Designing a nanobody against a DUF4304 domain-containing protein

An exposed methionine lies among small alanines on the strands of this target, a DUF4304 domain-containing protein, forming a nonpolar patch bordered by arginines and acidic residues. The starting nanobody was modelled over this patch, mainly through CDR1 and CDR3.

Target sequence: MSRYAATTAVSSEHRRAEIERTLRRYGADGFAYATQGRRAMVEFAMTGRRVRFTLTLPDPSDERFTLTPTGRDRTQAAAEREYEQAVRQSWAALALVIKAKLEAIEAGISTLDAEFLAGIVLPDGSTVGERTVPQIDAAYAGSTLPALLPGGAR

Starting nanobody: QVKLQQSGGGLVQPGGSLRLSCAASESDFMFYSKGWYRQAPGNQRELVATISNDGITNYADSVKGRFTISRDNAKNTVYLQMNNLEPGDTAVYYCNLKLKFSGMGDQHYWGQGTQVTVSS

Predicted starting complex, target first:
């Protein structure tokens, strides 16, 4: 494993551990993490809900990593450093969102369901967001209000 | 209630082949470990084959060399290719998705089951 790749793995693992500690401090019962290719998933359990986030990590072949701002090729090491920074920023953004929502819930400004609605995992393993976003699109296209969830009444 | 769609079972003669499919409707399929289990009348449900989210396979001794588990993440589908079927393979086959959870135990999602009958 190259020194760059080892540094990236430690940085990502550190950020994942921070997310888990924050969630447990606010009462989470469990935590899951998985990756496949450029996709990553974080899921936590709290107060009878399972809440899932997915990330699509940047493509390392993207020109923003492989070329300088003036369009010249970066060295492999420079491209890897740019990519690592983008990956860290993706994880940092997720950590920030989760903590802010938990703070709002603790302060009484909001609720778990309201803040994490799109990530709530349904009994079939899908999320509310996965099921409702296409229906929202359909509602605006047709100016109707379709059922947002299976078997749901309006 | 369960959104795993199983297909591909049926009646087949000894020595024949069947391919079972289990399709999930959601894109998060790729993060799960996948498995096939079976249950014959009067028996406990038993593991047949698993494939981890990173592609590592494992098989029950009774099916090694005859069955192959595979998945297609683009189609959110796990397959079980069953060759050289024997009467002892007669069972209801269940697909399974598993997510390992710290602190509360693994989460499982089960298909409704597909009957496979091996009889002449």
């Amino acid at each position: 494993m190259s020194r760059y790749a080892a540094t990236t793995a430690v940085s990502s693992e550190h950020r994942r551990a921070e997310i888990e500690r924050t969630l447990r401090r606010y009462g989470a019962d469990g935590f899951a993490y998985a990756t496949q290719g450029r996709r990553a998933m974080v899921e936590f359990a709290m107060t009878g809900r399972r809440v899932r986030f997915t990330l699509t990590l940047p493509d390392p072949s993207d020109e923003r990593f492989t070329l300088t701002p003036t369009g010249r090729d970066r060295t492999q090491a420079a491209a890897e450093r740019e990519y690592e920074q983008a990956v860290r920023q993706s994880w940092a953004a997720l950590a920030l969102v989760i903590k802010a929502k938990l703070e709002a819930i603790e302060a009484g400004i909001s609720t778990l369901d309201a803040e994490f609605l799109a990530g709530i995992v349904l009994p079939d393993g899908s999320t509310v967001g996965e099921r409702t976003v296409p229906q929202i699109d359909a509602a605006y296209a047709g100016s109707t209000l379709p059922a947002l969830l299976p078997g749901g009444a309006r | 209630q369960v959104k795993l769609q199983q297909s591909g079972g049926g009646l087949v003669q000894p020595g024949g082949s069947l391919r079972l499919s289990c399709a999930a409707s959601e894109s998060d399929f790729m993060f799960y470990s996948k498995g096939w289990y079976r249950q014959a009348p009067g028996n406990q449900r038993e593991l047949v084959a698993t494939i981890s989210n990173d592609g590592i396979t494992n098989y029950a001794d009774s099916v090694k060399g005859r069955f192959t588990i595979s998945r297609d993440n683009a189609k959110n589908t796990v397959y079980l290719q069953m060759n050289n079927l024997e009467p002892g393979d007669t069972a209801v086959y269940y697909c399974n998705l598993k997510l390992k959870f710290s602190g509360m135990g693994d989460q499982h999602y089960w298909g409704q089951g597909t009957q496979v009958t091996v009889s002449s």

All structures and binding outcomes here were computed, and none has been checked by experiment. Residues are numbered sequentially along each chain, without an antibody numbering scheme. Each trial was made from the best design so far and compared with it.

Trial 1 was F101W in the binder's CDR3, where phenylalanine rested on target strand residues G30, F31, A32, E43 and F44. The variant was superior by the score and was carried forward. Tryptophan kept those contacts and reached target A45 and R50 as well. Elsewhere, binder V2 settled against target D124, while binder D28 stopped packing against target R52. The longer reach of the ring probably let it engage more of this surface.

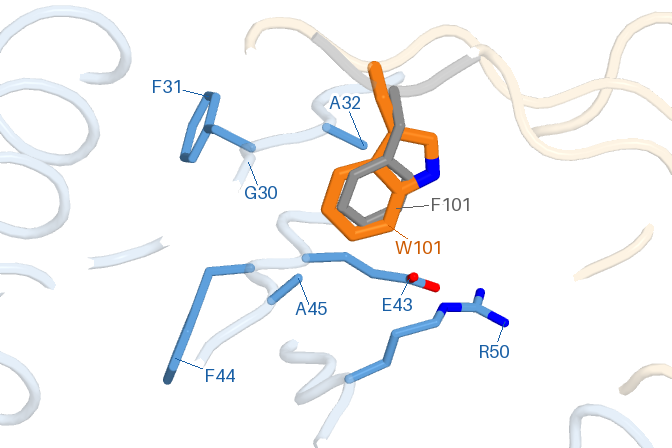
F101W beside target G30, F31, A32, E43, F44, A45 and R50, with the old side chain gray, the new one orange and target residues blue. Each close-up shows one of several predicted models, with close polar atoms joined by dashes; some don't hold up in repeat predictions, and the text doesn't count them.

Trial 2 made N53D in CDR2, where the asparagine hydrogen-bonded to the backbone of target T35. By the score it was far inferior, and it was dropped. No reliable pose emerged, so there were no new contacts to read. Asparagine can donate a hydrogen bond from its side chain and charged aspartate cannot, so a neutral amide may suit this spot better.

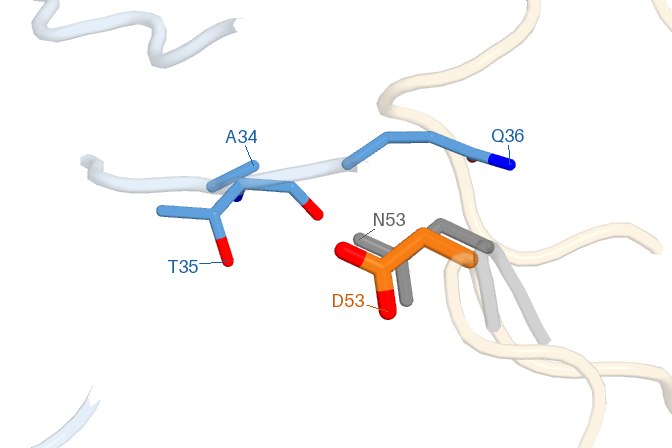
N53D with target A34, T35 and Q36.

Trial 3 tried W101Y, replacing the tryptophan that stretched from target G30, F31 and A32 across to E43, F44, A45 and R50. The two designs were about level, and tryptophan stayed. Tyrosine gave up target F44, A45 and R50 but hydrogen-bonded to E43. That bond may have made up for the smaller ring.

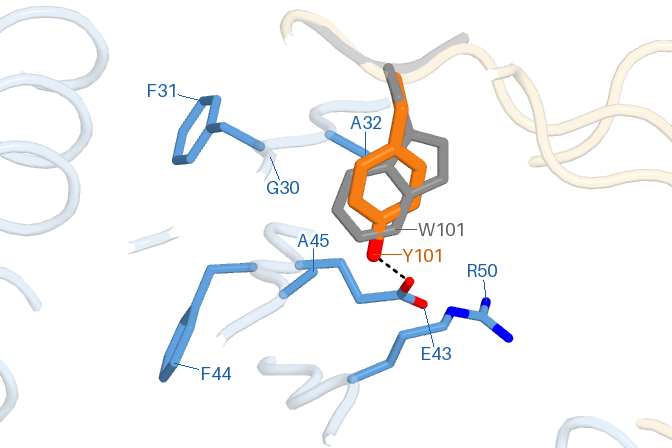
W101Y among target G30, F31, A32, E43, F44, A45 and R50.

Trial 4 combined F31L in CDR1 with Y109L in CDR3. The binder's F31 lay against target A34, T35, Q36, R39, A40 and the exposed methionine, M41, while its Y109 hydrogen-bonded to target R50. The pair proved far inferior by the score and was discarded. The variant could not be placed with confidence. Losing the flat ring, the hydrogen bond or both could have been responsible.

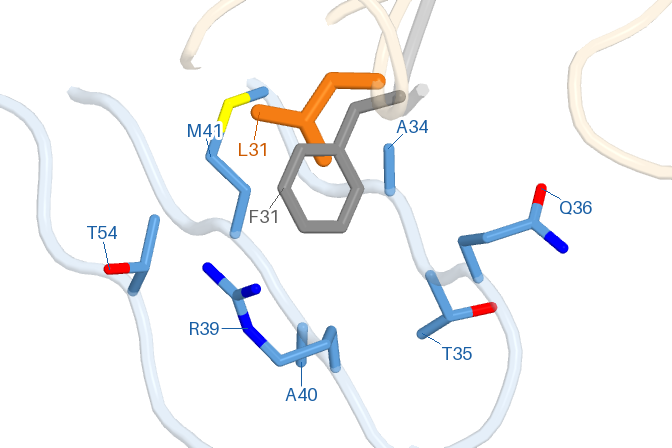
F31L, with the variant laid onto the earlier design's pose, near target A34, T35, Q36, R39, A40, M41 and T54.

In trial 5, F31V alone replaced that same binder ring on the patch around target A34 and M41. This too was far inferior, and phenylalanine was retained. Again there was no trustworthy pose, but here the loss traced to a single mutation. A short, branched valine probably cannot cover the shallow surface that a ring can lie across.

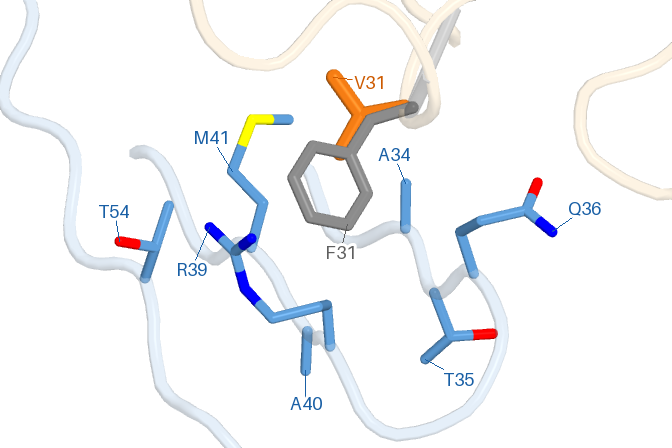
F31V, with the variant laid onto the earlier design's pose, near target A34, T35, Q36, R39, A40, M41 and T54.

Trial 6 made Q107N in CDR3, shortening a glutamine that only grazed target R50. The result was inferior by the score and was not kept. Asparagine brushed target E43 and R50. Binder D28 regained its packing against target R52, but binder W101, M104 and V2 lost their contacts with target R50, G30 and D124, respectively. The cost may have come from this loosening of other contacts.

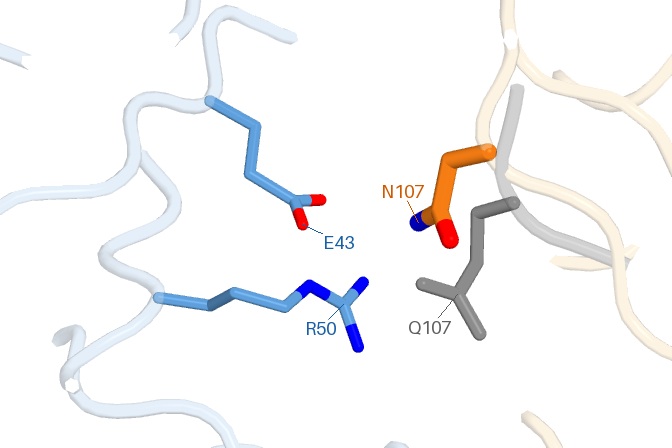
Q107N beside target E43 and R50.

Trial 7 paired F31Y with G103L. The binder's F31 covered the patch around target M41, and G103 in CDR3 made glancing contact with target R24, D29 and G30. The score rated the variant inferior, so neither mutation was kept. Leucine pressed against those same neighbours, but tyrosine held only target A34 and M41, and binder Y32 lost its hydrogen bond to target R52. The added hydroxyl may have fitted the patch poorly, though the leucine could also have shifted the binder.

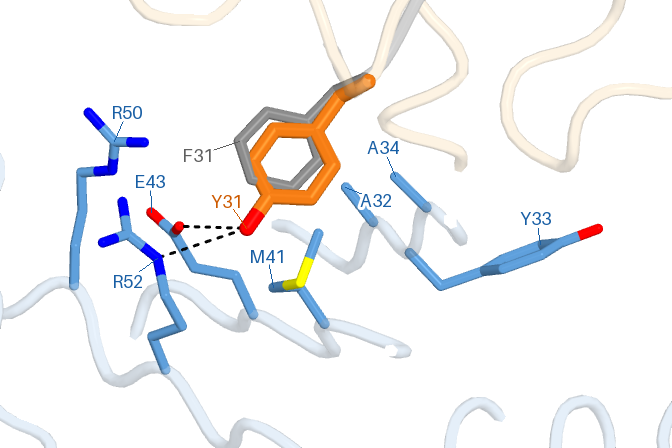
F31Y, with the old binder laid onto the new pose, near target residues including A34, M41 and R52.

Trial 8 was W101I, at the tryptophan spanning the target strands from G30 and A32 to A45 and R50. It came out far inferior by the score and was set aside. The complex had no dependable pose. Since phenylalanine, tyrosine and tryptophan had all been accommodated, the likely need was a broad, flat ring over the target's small glycine and alanines, which hydrophobicity alone could not meet.

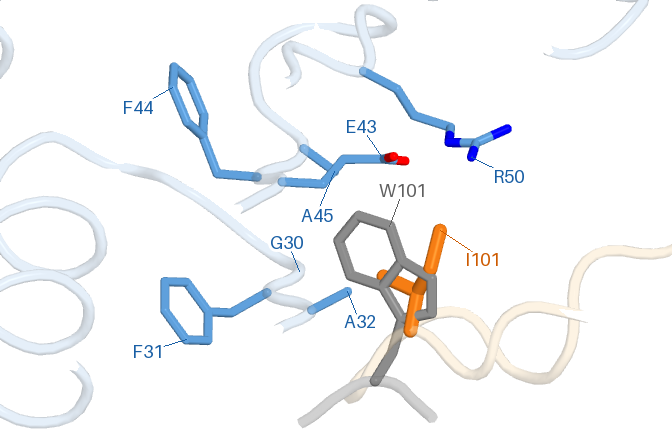
W101I with target G30, F31, A32, E43, F44, A45 and R50.

Trial 9 introduced S102Y and Q107I together in CDR3. The serine hydrogen-bonded to target E20, R24 and the backbone of target F31, while the glutamine skimmed target R50. This variant was superior by the score and became the best design so far. Tyrosine gave up the serine's side-chain bonds but preserved the backbone pairing with target F31, lay against that residue and helix residue R16, and hydrogen-bonded to R16. Isoleucine packed against target R50, and binder M104 gained contact with target D29. Arginine offers a nonpolar stem and a flat head to pack against, which plausibly suited both new side chains, but neither mutation can be credited alone.

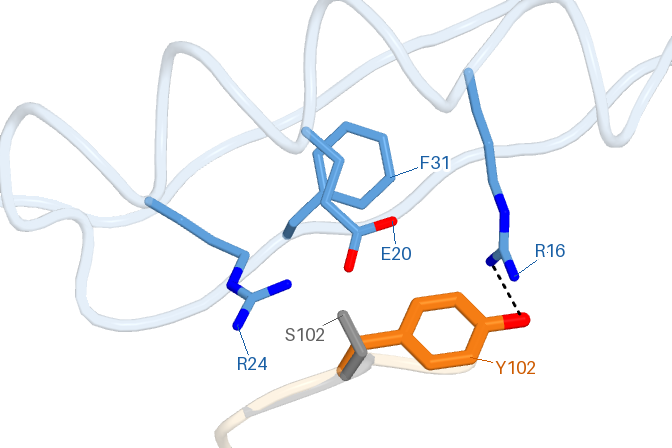
S102Y beside target R16, E20, R24 and F31.

Trial 10 made M104R in CDR3, where methionine leaned on target D29, G30 and A45. The score was essentially unchanged, and methionine remained. Arginine kept the packing against target G30 and A45 and formed a salt bridge with D29. Surface salt bridges often barely repay the cost of taking water away from their charges, which may explain the tie.

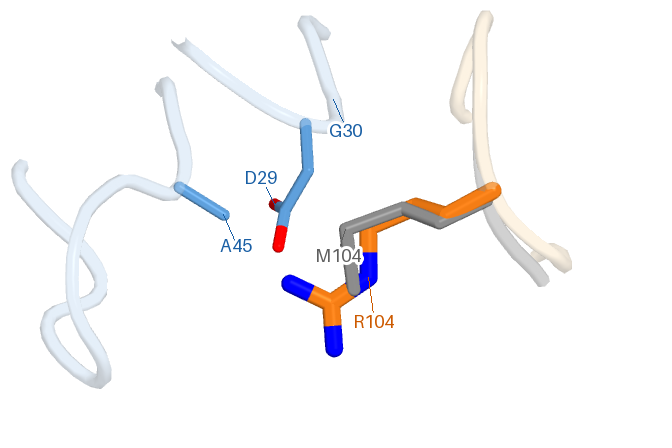
M104R with target D29, G30 and A45.

Trial 11 was D28G in CDR1. The aspartate lay against target R52 and formed a salt bridge with it, but also sat close to the negative charge of target E130. Glycine was superior by the score and was carried forward. It touched target R52 and G125 only lightly, while binder E26 took up a salt bridge with R52. Binder S25 gained a hydrogen bond to the backbone of target D124, and binder V2 replaced Q1 in backbone pairing with target P123. Relief of the repulsion, a more flexible loop or both probably let this part of the binder settle along the target's loop.

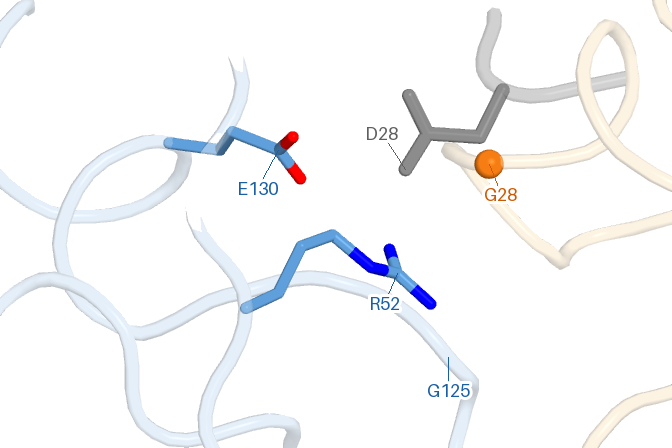
D28G near target R52, G125 and E130.

Trial 12 tested H108N, at a CDR3 histidine with no consistent target contact. It was neither superior nor inferior by the score, and histidine was kept. Asparagine found no lasting partner either, so the position probably contributed little to the interface.

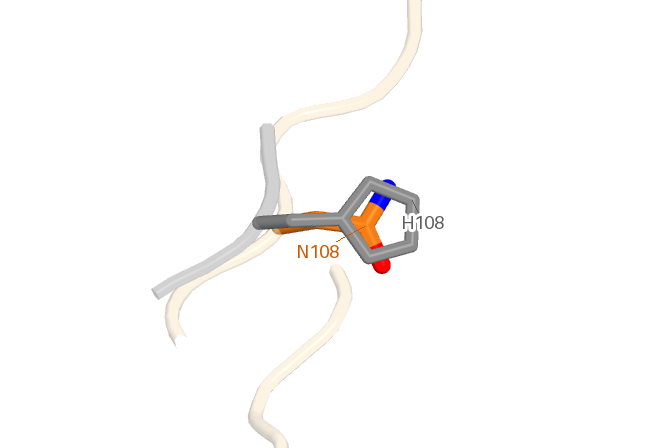
H108N, with no target residue close enough to be drawn.

Trial 13 repeated N53D on the updated design, whose asparagine still hydrogen-bonded to the backbone of target T35. The variant was inferior by the score and was rejected. This time a pose was available, and residue 53 still bonded to that backbone, so the contacts did not explain the loss. A penalty for holding a charge against the target's strand would fit both trials of this mutation.

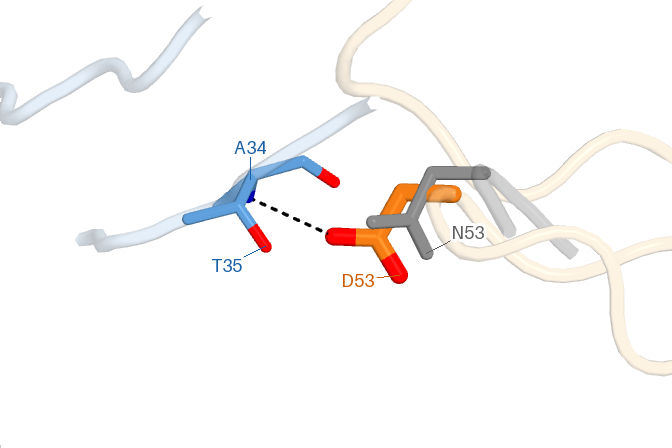
N53D beside target A34 and T35.

Trial 14 made Y32F in CDR1, where the tyrosine now hydrogen-bonded to target R50. The designs scored about alike, and tyrosine stayed. Phenylalanine lost the bond and only just reached R50, while binder Q1 regained its backbone pairing with target P123. Either the hydroxyl was worth little or the regained bond offset its loss.

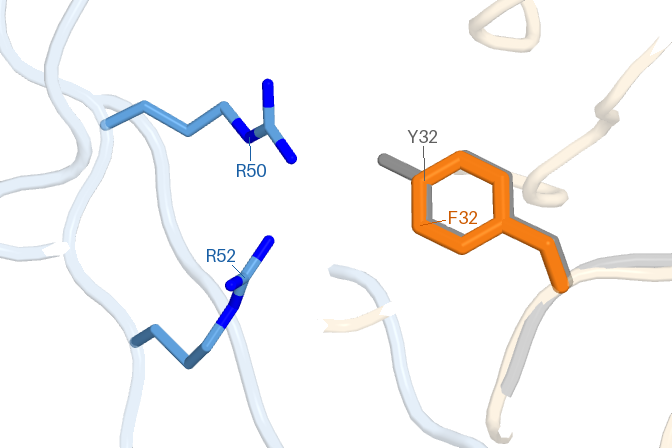
Y32F with target R50 and R52.

Trial 15 was G105D, at a CDR3 glycine that had no stable contact with the target. It made no real difference to the score and was not adopted. Aspartate also formed no persistent contact, which suggests that the loop had room for it away from the interface.

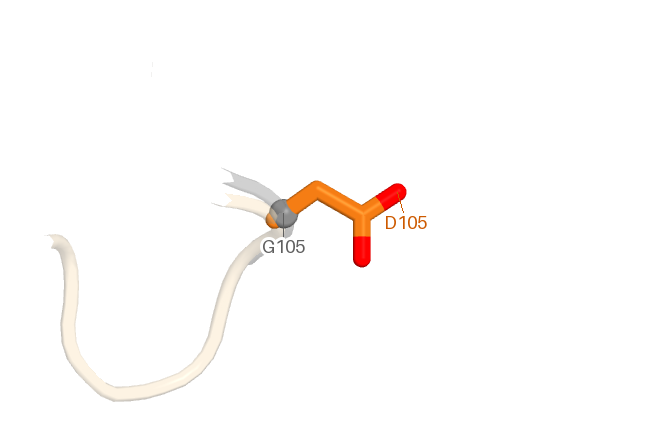
G105D, with no target residue near enough to be shown.

The best design overall came from trial 11 and carried D28G, F101W, S102Y and Q107I. It was far superior to the starting nanobody by the score, and its interface was predicted with confidence.

Final nanobody: QVKLQQSGGGLVQPGGSLRLSCAASESGFMFYSKGWYRQAPGNQRELVATISNDGITNYADSVKGRFTISRDNAKNTVYLQMNNLEPGDTAVYYCNLKLKWYGMGDIHYWGQGTQVTVSS

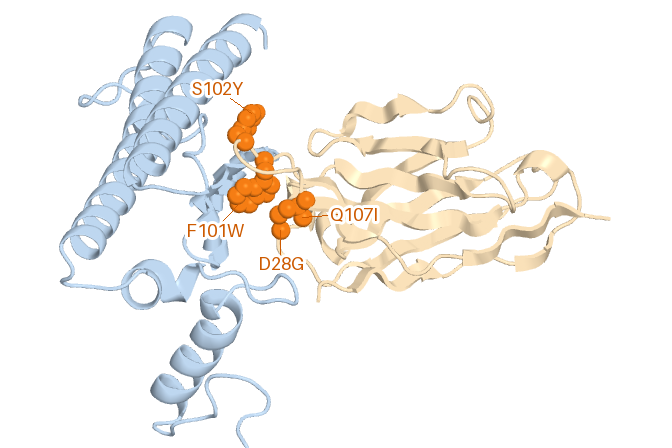
The whole final complex, with the target pale blue, the binder pale orange and the side chains that differ from the start as orange spheres.

Against this target, the predictions favored aromatic rings lying across the strands. At binder position 31 that meant phenylalanine over target A34 and M41. At binder position 101 it meant tryptophan, or about equally tyrosine, over target G30, A32 and E43. Around these anchors they favored a neutral asparagine at binder 53 against the backbone of target T35, and the combination of binder Y102 and I107 against target R16 and R50, with the backbone pairing to target F31 intact. Glycine was preferred to aspartate at binder 28, near target E130, leaving binder E26 to pair with target R50 and R52.

The predictions argued against valine at binder 31, isoleucine at 101, aspartate at 53 and asparagine at 107. F31L with Y109L, and F31Y with G103L, were also disfavored, though tested only as pairs. Binder positions 32, 104, 105 and 108 each accepted the one substitution tried, making them the likeliest places to vary the sequence without losing predicted binding.